The target is a Myb-like domain-containing protein from Paxillus rubicundulus Ve08.2h10.

Target sequence: MSPSQAPTSAPVSWSLADVNVLIDEVIAQQAKAGDGLNFRPSVWTSISACPGLSKPVKGGPKTGKSCREKWKRVR

Starting nanobody: QVQLQESGGGLVQAGDSLRLSCTTSGSIFNIINVGWFRQAPGEEREFGASIHSYGGTRYADSVKGRFTISRDNAKNTVYLQMNSLKAEDTAVYYCAALRREGPDSDDYRPYWGQGTQVTVSS

Backbone model:
């Protein structure tokens, strides 16, 4: 419940190049785990650390949560 | 369902070129990404190159400038042109496709080929 009342951080910006990196990293992580695409939070944190994702000029950094949320939209 | 068949692997010398092919069949119209991943013995499978439905391509740093991914939609085939091969490129190369399985945006499924061996003698 704690962050639901806080101001939202600046929106995370996702370029097409960022989305392509996300897709490739999700597939790579699935190959390692051998299960479906419902990863633990630590896996999403690892995906967010991929150097191919753009660093923010404006808005918030990519995090495990934002990668997972963006993945839902790619769906 | 989607079937992927890799071909084109083999034994070559350092400096040589190979072209791998990945042919997709079955329910192929909602494939959004095709990529090549590789796995050396005792290593984790790692990203090599990908081509996305909008035509964008991406490469791992270790292969940039040497490998080129391309697609022939008429043949449902994705190619990996591998030039200036090095011993460290020795691996089983797997083709992977990500397909949107249904009208609901929640359904994506990866499909994998069986792999093709590439061995580069130093």

Every structure and outcome here is a computational prediction, not a laboratory measurement.

The first trial is Ser50→Asn + Arg58→Met + Tyr108→Lys, numbering the nanobody sequentially. Ser50 hydrogen-bonds to the target's Asp24, Arg58 forms a salt bridge with it, and Tyr108 rests against target Trp71 and Val74. Predicted binding falls far behind that of the starting design, which remains the parent sequence, the best so far. The variant has no reliable pose, so lost Asp24 bonds and lost aromatic packing are only plausible causes.

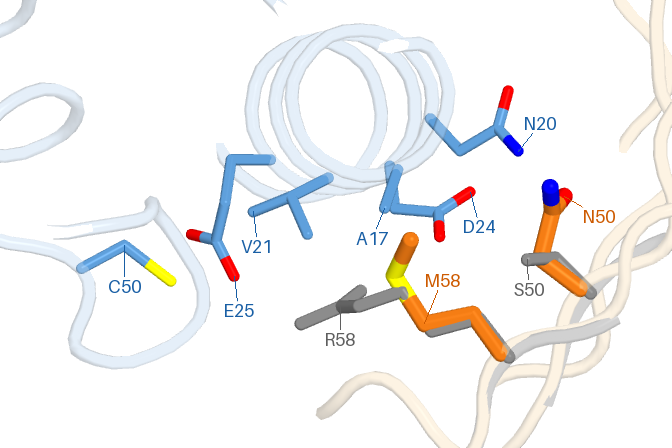
Arg58→Met and Ser50→Asn, overlaid on the parent's pose, with old side chains gray, new ones orange, and target residues including Val21 and Asp24 blue. Here and below, any dashes link polar atoms that lie close in one sampled model; the description keeps to bonds found in a majority of the models.

Next comes Asn33→Met + Ala96→Glu. Asn33 touches target Ile23 and hydrogen-bonds to Asp24, while Ala96 grazes target Ile27. The computed binding outlook is strongly negative, with no dependable placement. A charged glutamate beside greasy Ile27 may be costly, though the two substitutions cannot be separated.

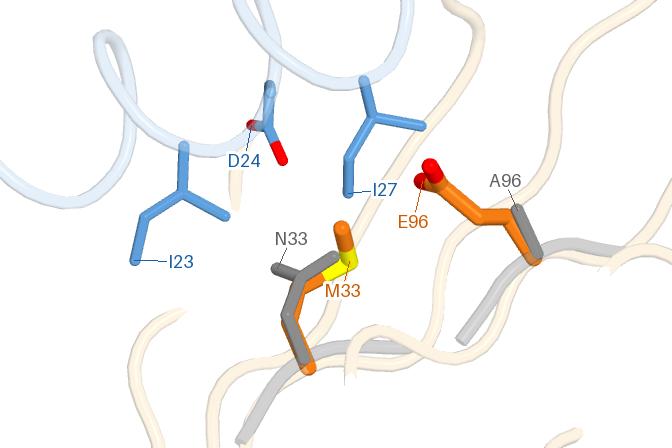
Asn33→Met and Ala96→Glu on the parent's pose, beside target Ile23, Asp24 and Ile27.

Arg58→Pro + Ser105→Val replaces the arginine that contacts target Val21 and Asp24, plus a serine that brushes target Lys72. The pair seems to diminish predicted affinity, and the new contacts are uncertain. Proline offers Asp24 no hydrogen bond and might also distort the nanobody's backbone.

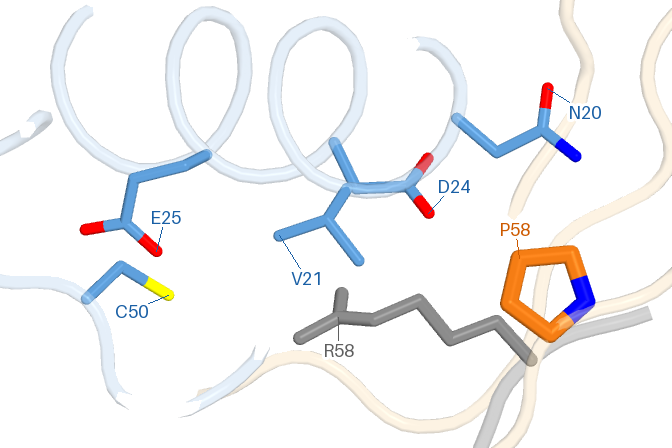
Arg58→Pro near target Asn20, Val21 and Asp24.

In His52→Asn + Ser105→Trp, the outgoing histidine hydrogen-bonds to both target Asp24 and the backbone of Asn20; the serine has only its light touch on Lys72. Modelled binding trails the parent sequence by a wide margin, and no clear pose emerges. Asparagine may be too short to bridge both partners, or tryptophan may be hard to accommodate.

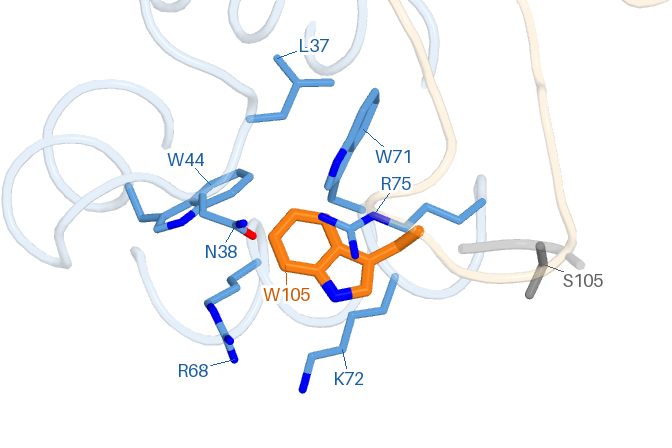
Ser105→Trp on the parent's pose, among target Trp71, Lys72 and Arg75.

Asn33→Trp + His52→Gln + Arg58→Leu changes three side chains that all bond to target Asp24. The predicted outlook for binding is very poor. Without a trustworthy structure the cause is open, but rebuilding so much around one carboxylate probably leaves it short of partners.

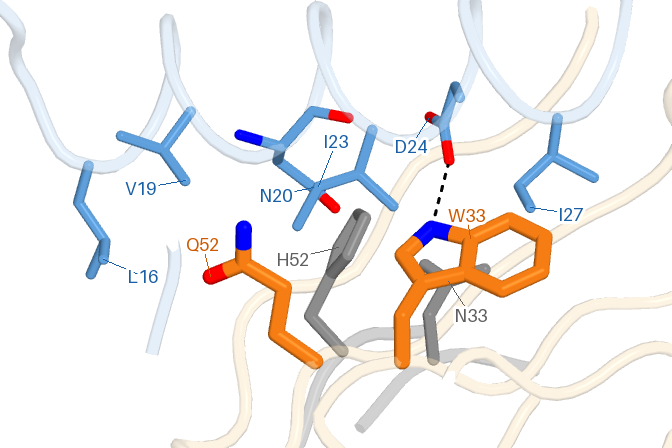
His52→Gln and Asn33→Trp with target Asn20, Ile23, Asp24 and Ile27.

Ser50→His + Tyr54→Arg + Arg58→Asn swaps two partners of target Asp24 and a tyrosine that leans on target Leu16. The combination appears to cut computed affinity sharply, leaving the pose unresolved. One possibility is that histidine is too bulky for the serine's place beside Asp24, but no single substitution can be blamed.

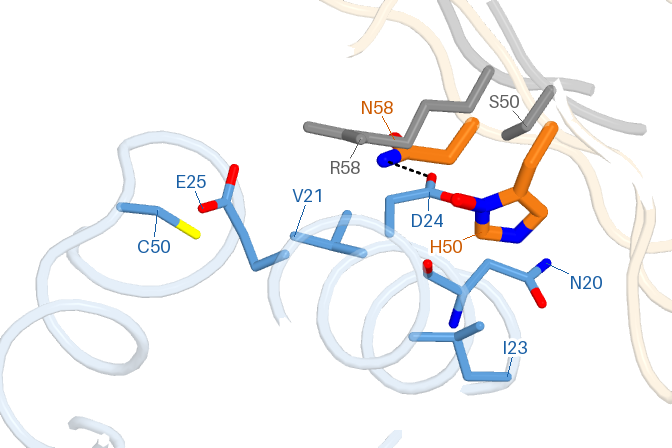
Arg58→Asn and Ser50→His around target Val21, Ile23 and Asp24.

Asn33→Asp + Arg58→Gln + Ser105→Ile alters a hydrogen bond and the salt bridge to target Asp24, along with the glancing Lys72 contact. This variant's expected binding is far weaker than that of the parent sequence. It cannot be placed reliably, though repulsion between the new aspartate and Asp24 is a reasonable suspicion.

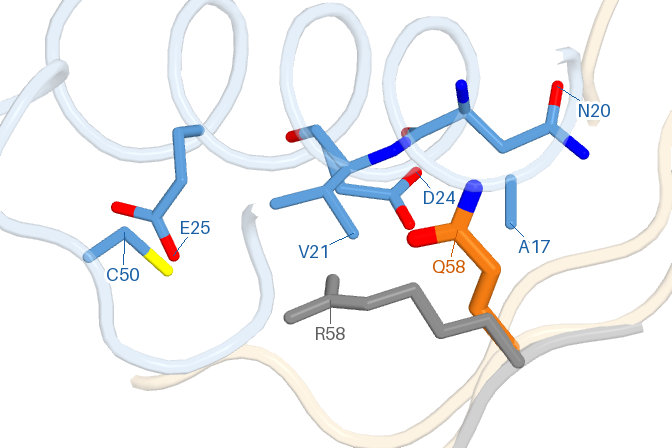
Arg58→Gln on the parent's pose, near target Asn20, Val21 and Asp24.

Arg58→Met + Tyr108→Val + Pro110→Ser spans the interface: Arg58 pairs with target Asp24, Tyr108 covers target Trp71 and Val74, and Pro110 sits against target Gln30 and Leu37. The binding forecast is negative, with no convincing pose. The smaller side chains at 108 and 110 may leave nonpolar surface uncovered, and methionine cannot keep the salt bridge.

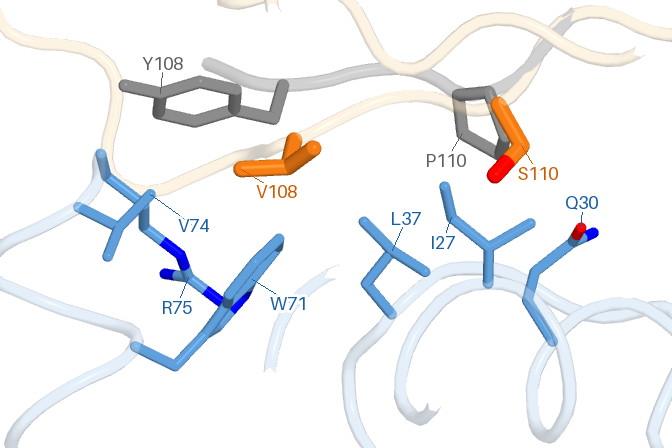
Tyr108→Val and Pro110→Ser on the parent's pose, with target Gln30, Leu37, Trp71 and Val74.

Asn33→Ile + Tyr108→Leu puts aliphatic side chains where there are hydrogen bonds to target Asp24 and the Val74 backbone. Modelled affinity seems to drop steeply. No firm contacts are available to explain it, but branched leucine may fit target Trp71 less well than a flat ring does.

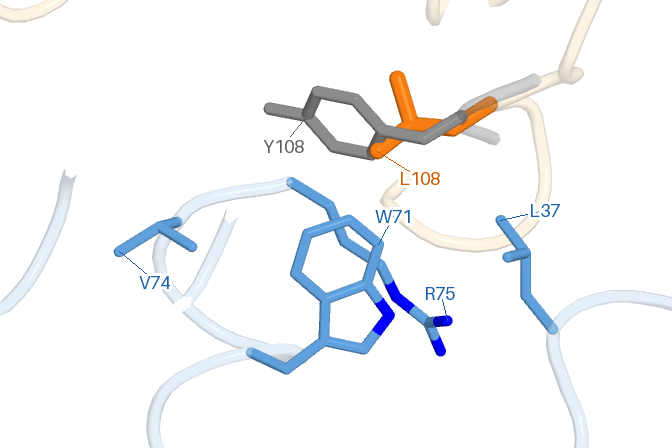
Tyr108→Leu beside target Leu37, Trp71, Val74 and Arg75.

Asp104→Tyr + Asp106→Pro removes two negative charges from CDR3, the nanobody's third binding loop. Asp104 has no lasting contact with the target, and Asp106 only skims target Arg75. Predicted binding surpasses that of the parent sequence, so this variant takes its place. Neither new residue touches the target consistently, leaving the gain unexplained by contacts; a stiffer or less acidic loop might be responsible.

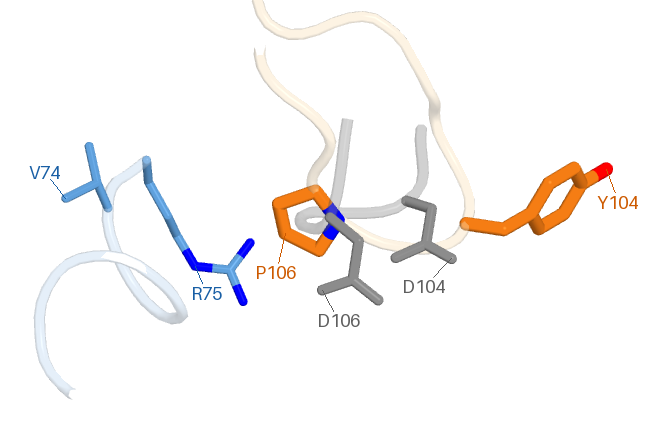
Asp106→Pro and Asp104→Tyr, shown with target Val74 and Arg75.

On this background comes Tyr54→His + Arg58→Glu. Tyr54 now just reaches target Arg75, while Arg58 lies against target Asn20 and Val21 and keeps its salt bridge to Asp24. The computed outlook is heavily unfavorable, and the pose becomes uncertain. Reversing the charge at 58 likely turns attraction to Asp24 into repulsion.

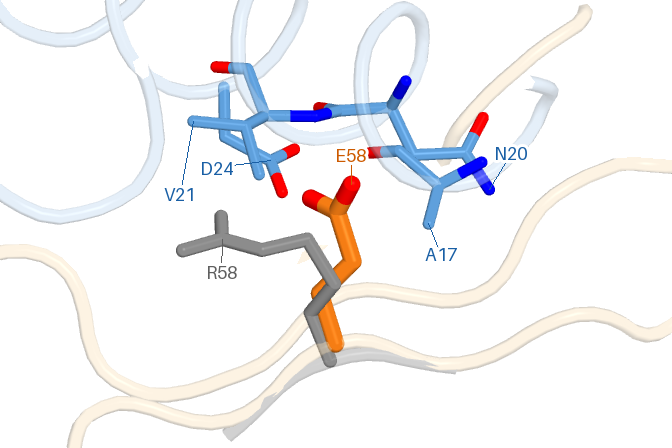
Arg58→Glu on the parent's pose, next to target Asn20, Val21 and Asp24.

In Phe29→Ser + Tyr54→Asn + Tyr108→Phe, Phe29 has no regular target partner and Tyr54 grazes target Arg75. Tyr108 meets target Trp71 and Val74 and hydrogen-bonds to the backbone of Val74 and Arg75. The trio seems to enhance predicted affinity, and all three join the parent sequence. Asn54 gains a hydrogen bond to target Asn20, Phe108 keeps the packing without the backbone bonds, and Ser29 makes no steady contact. The new bond may help, and the ring at 108 appears to matter more than its hydroxyl.

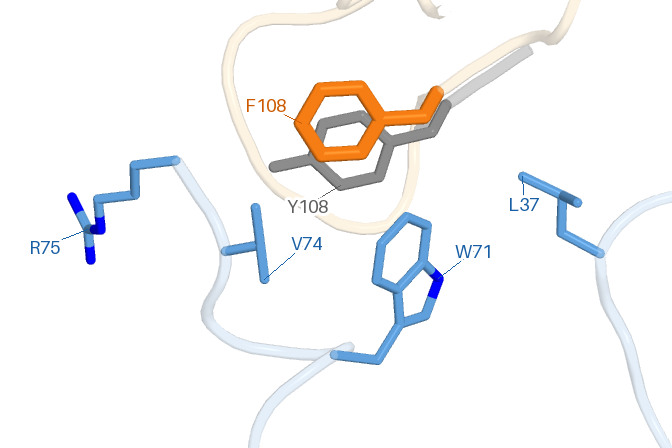
Tyr108→Phe with target Trp71, Val74 and Arg75.

Asn54→Leu + Gly56→Glu + Pro110→Tyr replaces that new partner of target Asn20, a glycine lightly touching the same residue, and the proline on target Gln30 and Leu37. Computed binding lags far behind the parent sequence. Leu54 has no stable contact, Glu56 merely brushes target Leu16, and Tyr110 keeps proline's partners. Elsewhere, binder Leu98 loses its contact with target Ile27. That loss and the missing Asn20 bond could both contribute.

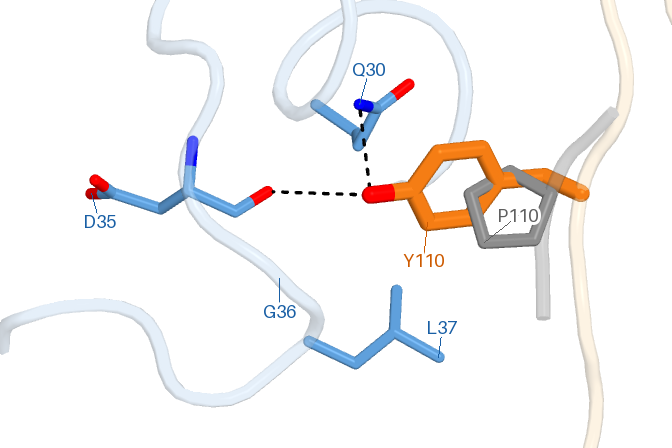
Pro110→Tyr beside target Gln30, Gly36 and Leu37.

Asn54→Asp + Phe108→Tyr makes the partner of target Asn20 acidic and restores the hydroxyl to the ring on target Trp71 and Val74. The modelled binding outlook is negative. Yet Asp54 still bonds to Asn20, Tyr108 regains its backbone bonds, and binder Ser105 adds one to the backbone of target Lys72. The contacts do not explain the decline; perhaps another negative charge is unwelcome near the helix carrying Asp24.

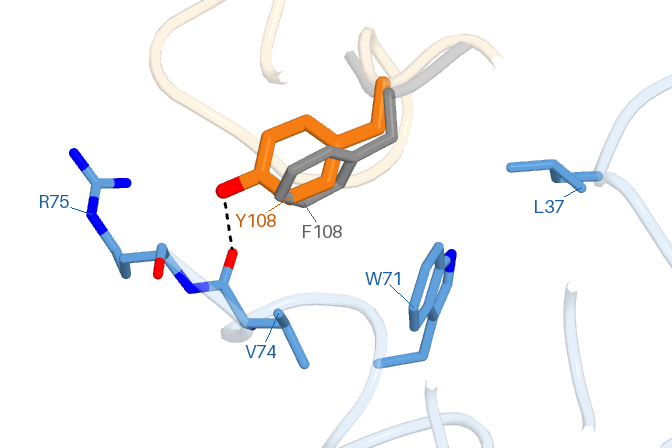
Phe108→Tyr near target Trp71, Val74 and Arg75.

Asn33→Val + Arg58→Tyr + Phe108→Glu changes two partners of target Asp24 and the ring covering target Trp71 and Val74. Together they appear to lower predicted affinity. Val33 meets target Ile23, and Tyr58 lies against target Asn20 and Val21, hydrogen-bonding to the former. Glu108 only grazes target Leu37 and Arg75. Binder Asn54 and Pro110 pick up target Leu16 and Ile27 respectively, while binder Leu98 lets go of Ile27. The lost aromatic packing and Asp24 bonds probably outweigh the additions.

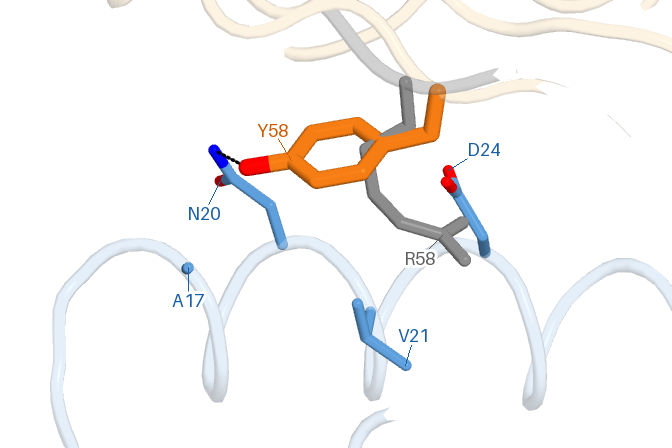
Arg58→Tyr alongside target Asn20, Val21 and Asp24.

Arg58→Lys + Arg100→Tyr exchanges the arginine salt-bridged to target Asp24 and another that scarcely reaches target Arg75. Expected binding falls far short of the parent sequence, with no credible pose. Positive charge alone may not suffice at 58, although the substitution at 100 could equally have upset CDR3.

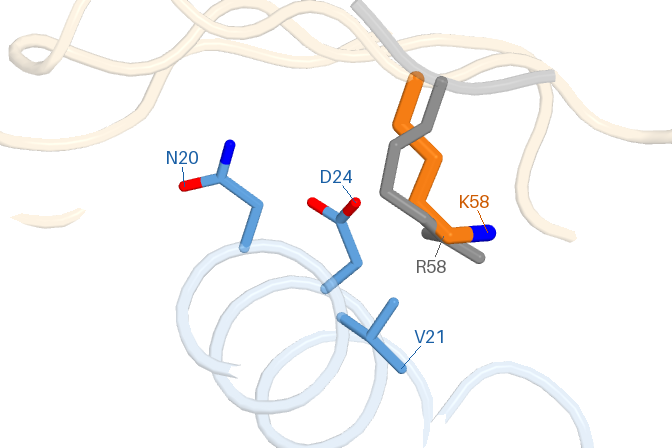
Arg58→Lys with target Asn20, Val21 and Asp24.

Next is Asn33→Phe + Arg58→Asn + Ser105→Tyr. Asn33 and Arg58 both bond to target Asp24, and Ser105 now rests on target Lys72. The binding forecast is positive, and this becomes the parent sequence. Phe33 spreads across target Ile23, Asp24 and Ile27, Asn58 hydrogen-bonds to Asp24, and Tyr105 lies against Lys72 while bonding to its backbone. Binder His52 loses its hydrogen bond to target Asn20. Broader packing, with Asp24 still well partnered, plausibly explains the gain. Arg58→Asn also appeared in an earlier, much weaker prediction, so its company evidently matters.

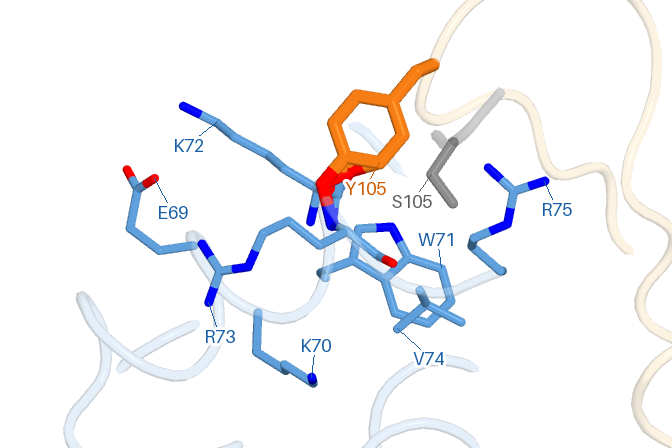
Ser105→Tyr beside target Trp71, Lys72 and Arg73.

In Ile32→Gln + Phe33→Asn + Pro110→Leu, Ile32 has faint contacts with target Ile23, Val74 and Arg75, Phe33 covers target Ile23, Asp24 and Ile27, and Pro110 meets target Gln30 and Leu37. The set seems to reduce computed affinity. Gln32 bonds to the Arg75 backbone, binder His52 recovers its Asn20 bond, and binder Arg45 reaches target Ala31. However, Asn33 only skims the patch the ring covered, and Leu110 trades Leu37 for Ile27. The surrendered packing is probably worth more than the added bonds.

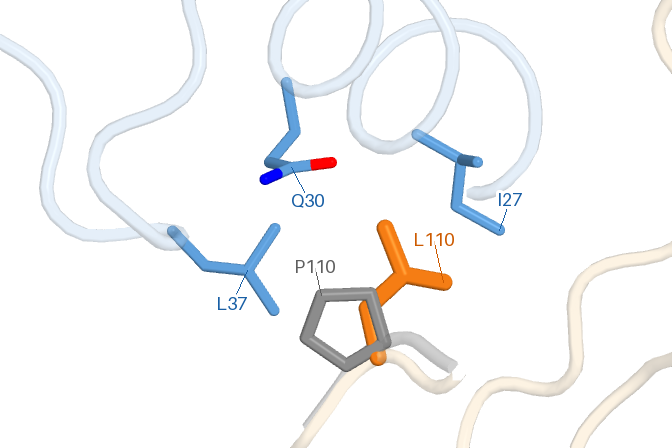
Pro110→Leu among target Ile27, Gln30 and Leu37.

Ser50→Gly + Asn54→Phe replaces side chains that hydrogen-bond to target Asp24 and Asn20 respectively. Predicted binding is far below that of the parent sequence, which is kept. The pose is unreliable, but neither replacement can make a side-chain hydrogen bond, a likely reason for the drop.

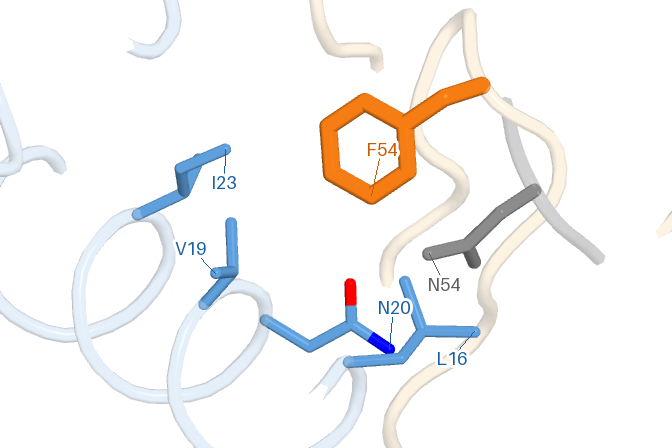
Asn54→Phe near target Leu16, Asn20 and Ile23.

The best design overall carries Phe29→Ser + Asn33→Phe + Tyr54→Asn + Arg58→Asn + Asp104→Tyr + Ser105→Tyr + Asp106→Pro + Tyr108→Phe. Its interface is modelled with confidence, and its predicted binding is far better than the starting nanobody's.

Final sequence: QVQLQESGGGLVQAGDSLRLSCTTSGSISNIIFVGWFRQAPGEEREFGASIHSNGGTNYADSVKGRFTISRDNAKNTVYLQMNSLKAEDTAVYYCAALRREGPYYPDFRPYWGQGTQVTVSS

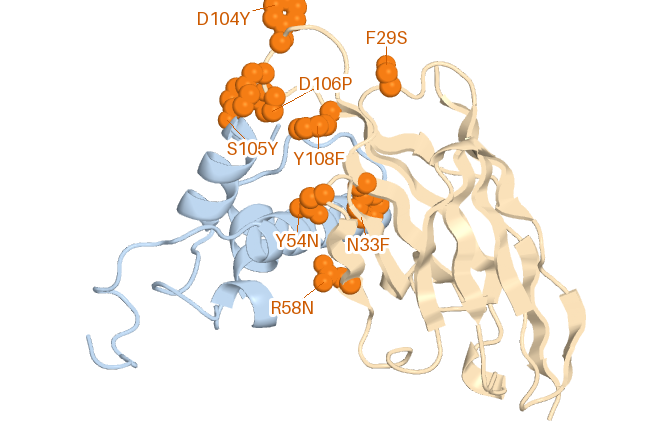
The whole final complex, with the target pale blue, the binder pale orange, and side chains that differ from the start as orange spheres.

Against this target, the predictions favor a polar cluster flanked by hydrophobic packing. Target Asp24 takes hydrogen bonds from binder Ser50, His52 and Asn58, while binder Asn54 serves target Asn20. Compact, neutral hydrogen-bonding side chains suit these positions, and a salt bridge from 58 is not essential. Every variant that changes Ser50 or His52 fares much worse, though always with other substitutions present.

Beside that cluster, the predictions favor rings and other nonpolar groups. Binder Phe33 covers target Ile23 and Ile27, and binder Phe37, Leu98 and Trp112 also gather around Ile27. Binder Phe108 lies on target Trp71 and Val74, Tyr105 on target Lys72, and Pro110 on target Gln30 and Leu37. Binder Pro106, which has no steady contact when introduced, also meets Lys72 in the final model.

The predictions argue against acidic residues at binder positions 33, 54 and 58, against giving up the ring at 108 or the proline at 110, and against stripping Asp24 of its partners. Extra hydrogen bonds alone do not guarantee better predicted binding. Since every trial combines substitutions, these preferences are inferred from patterns across variants, and none isolates the effect of a single residue.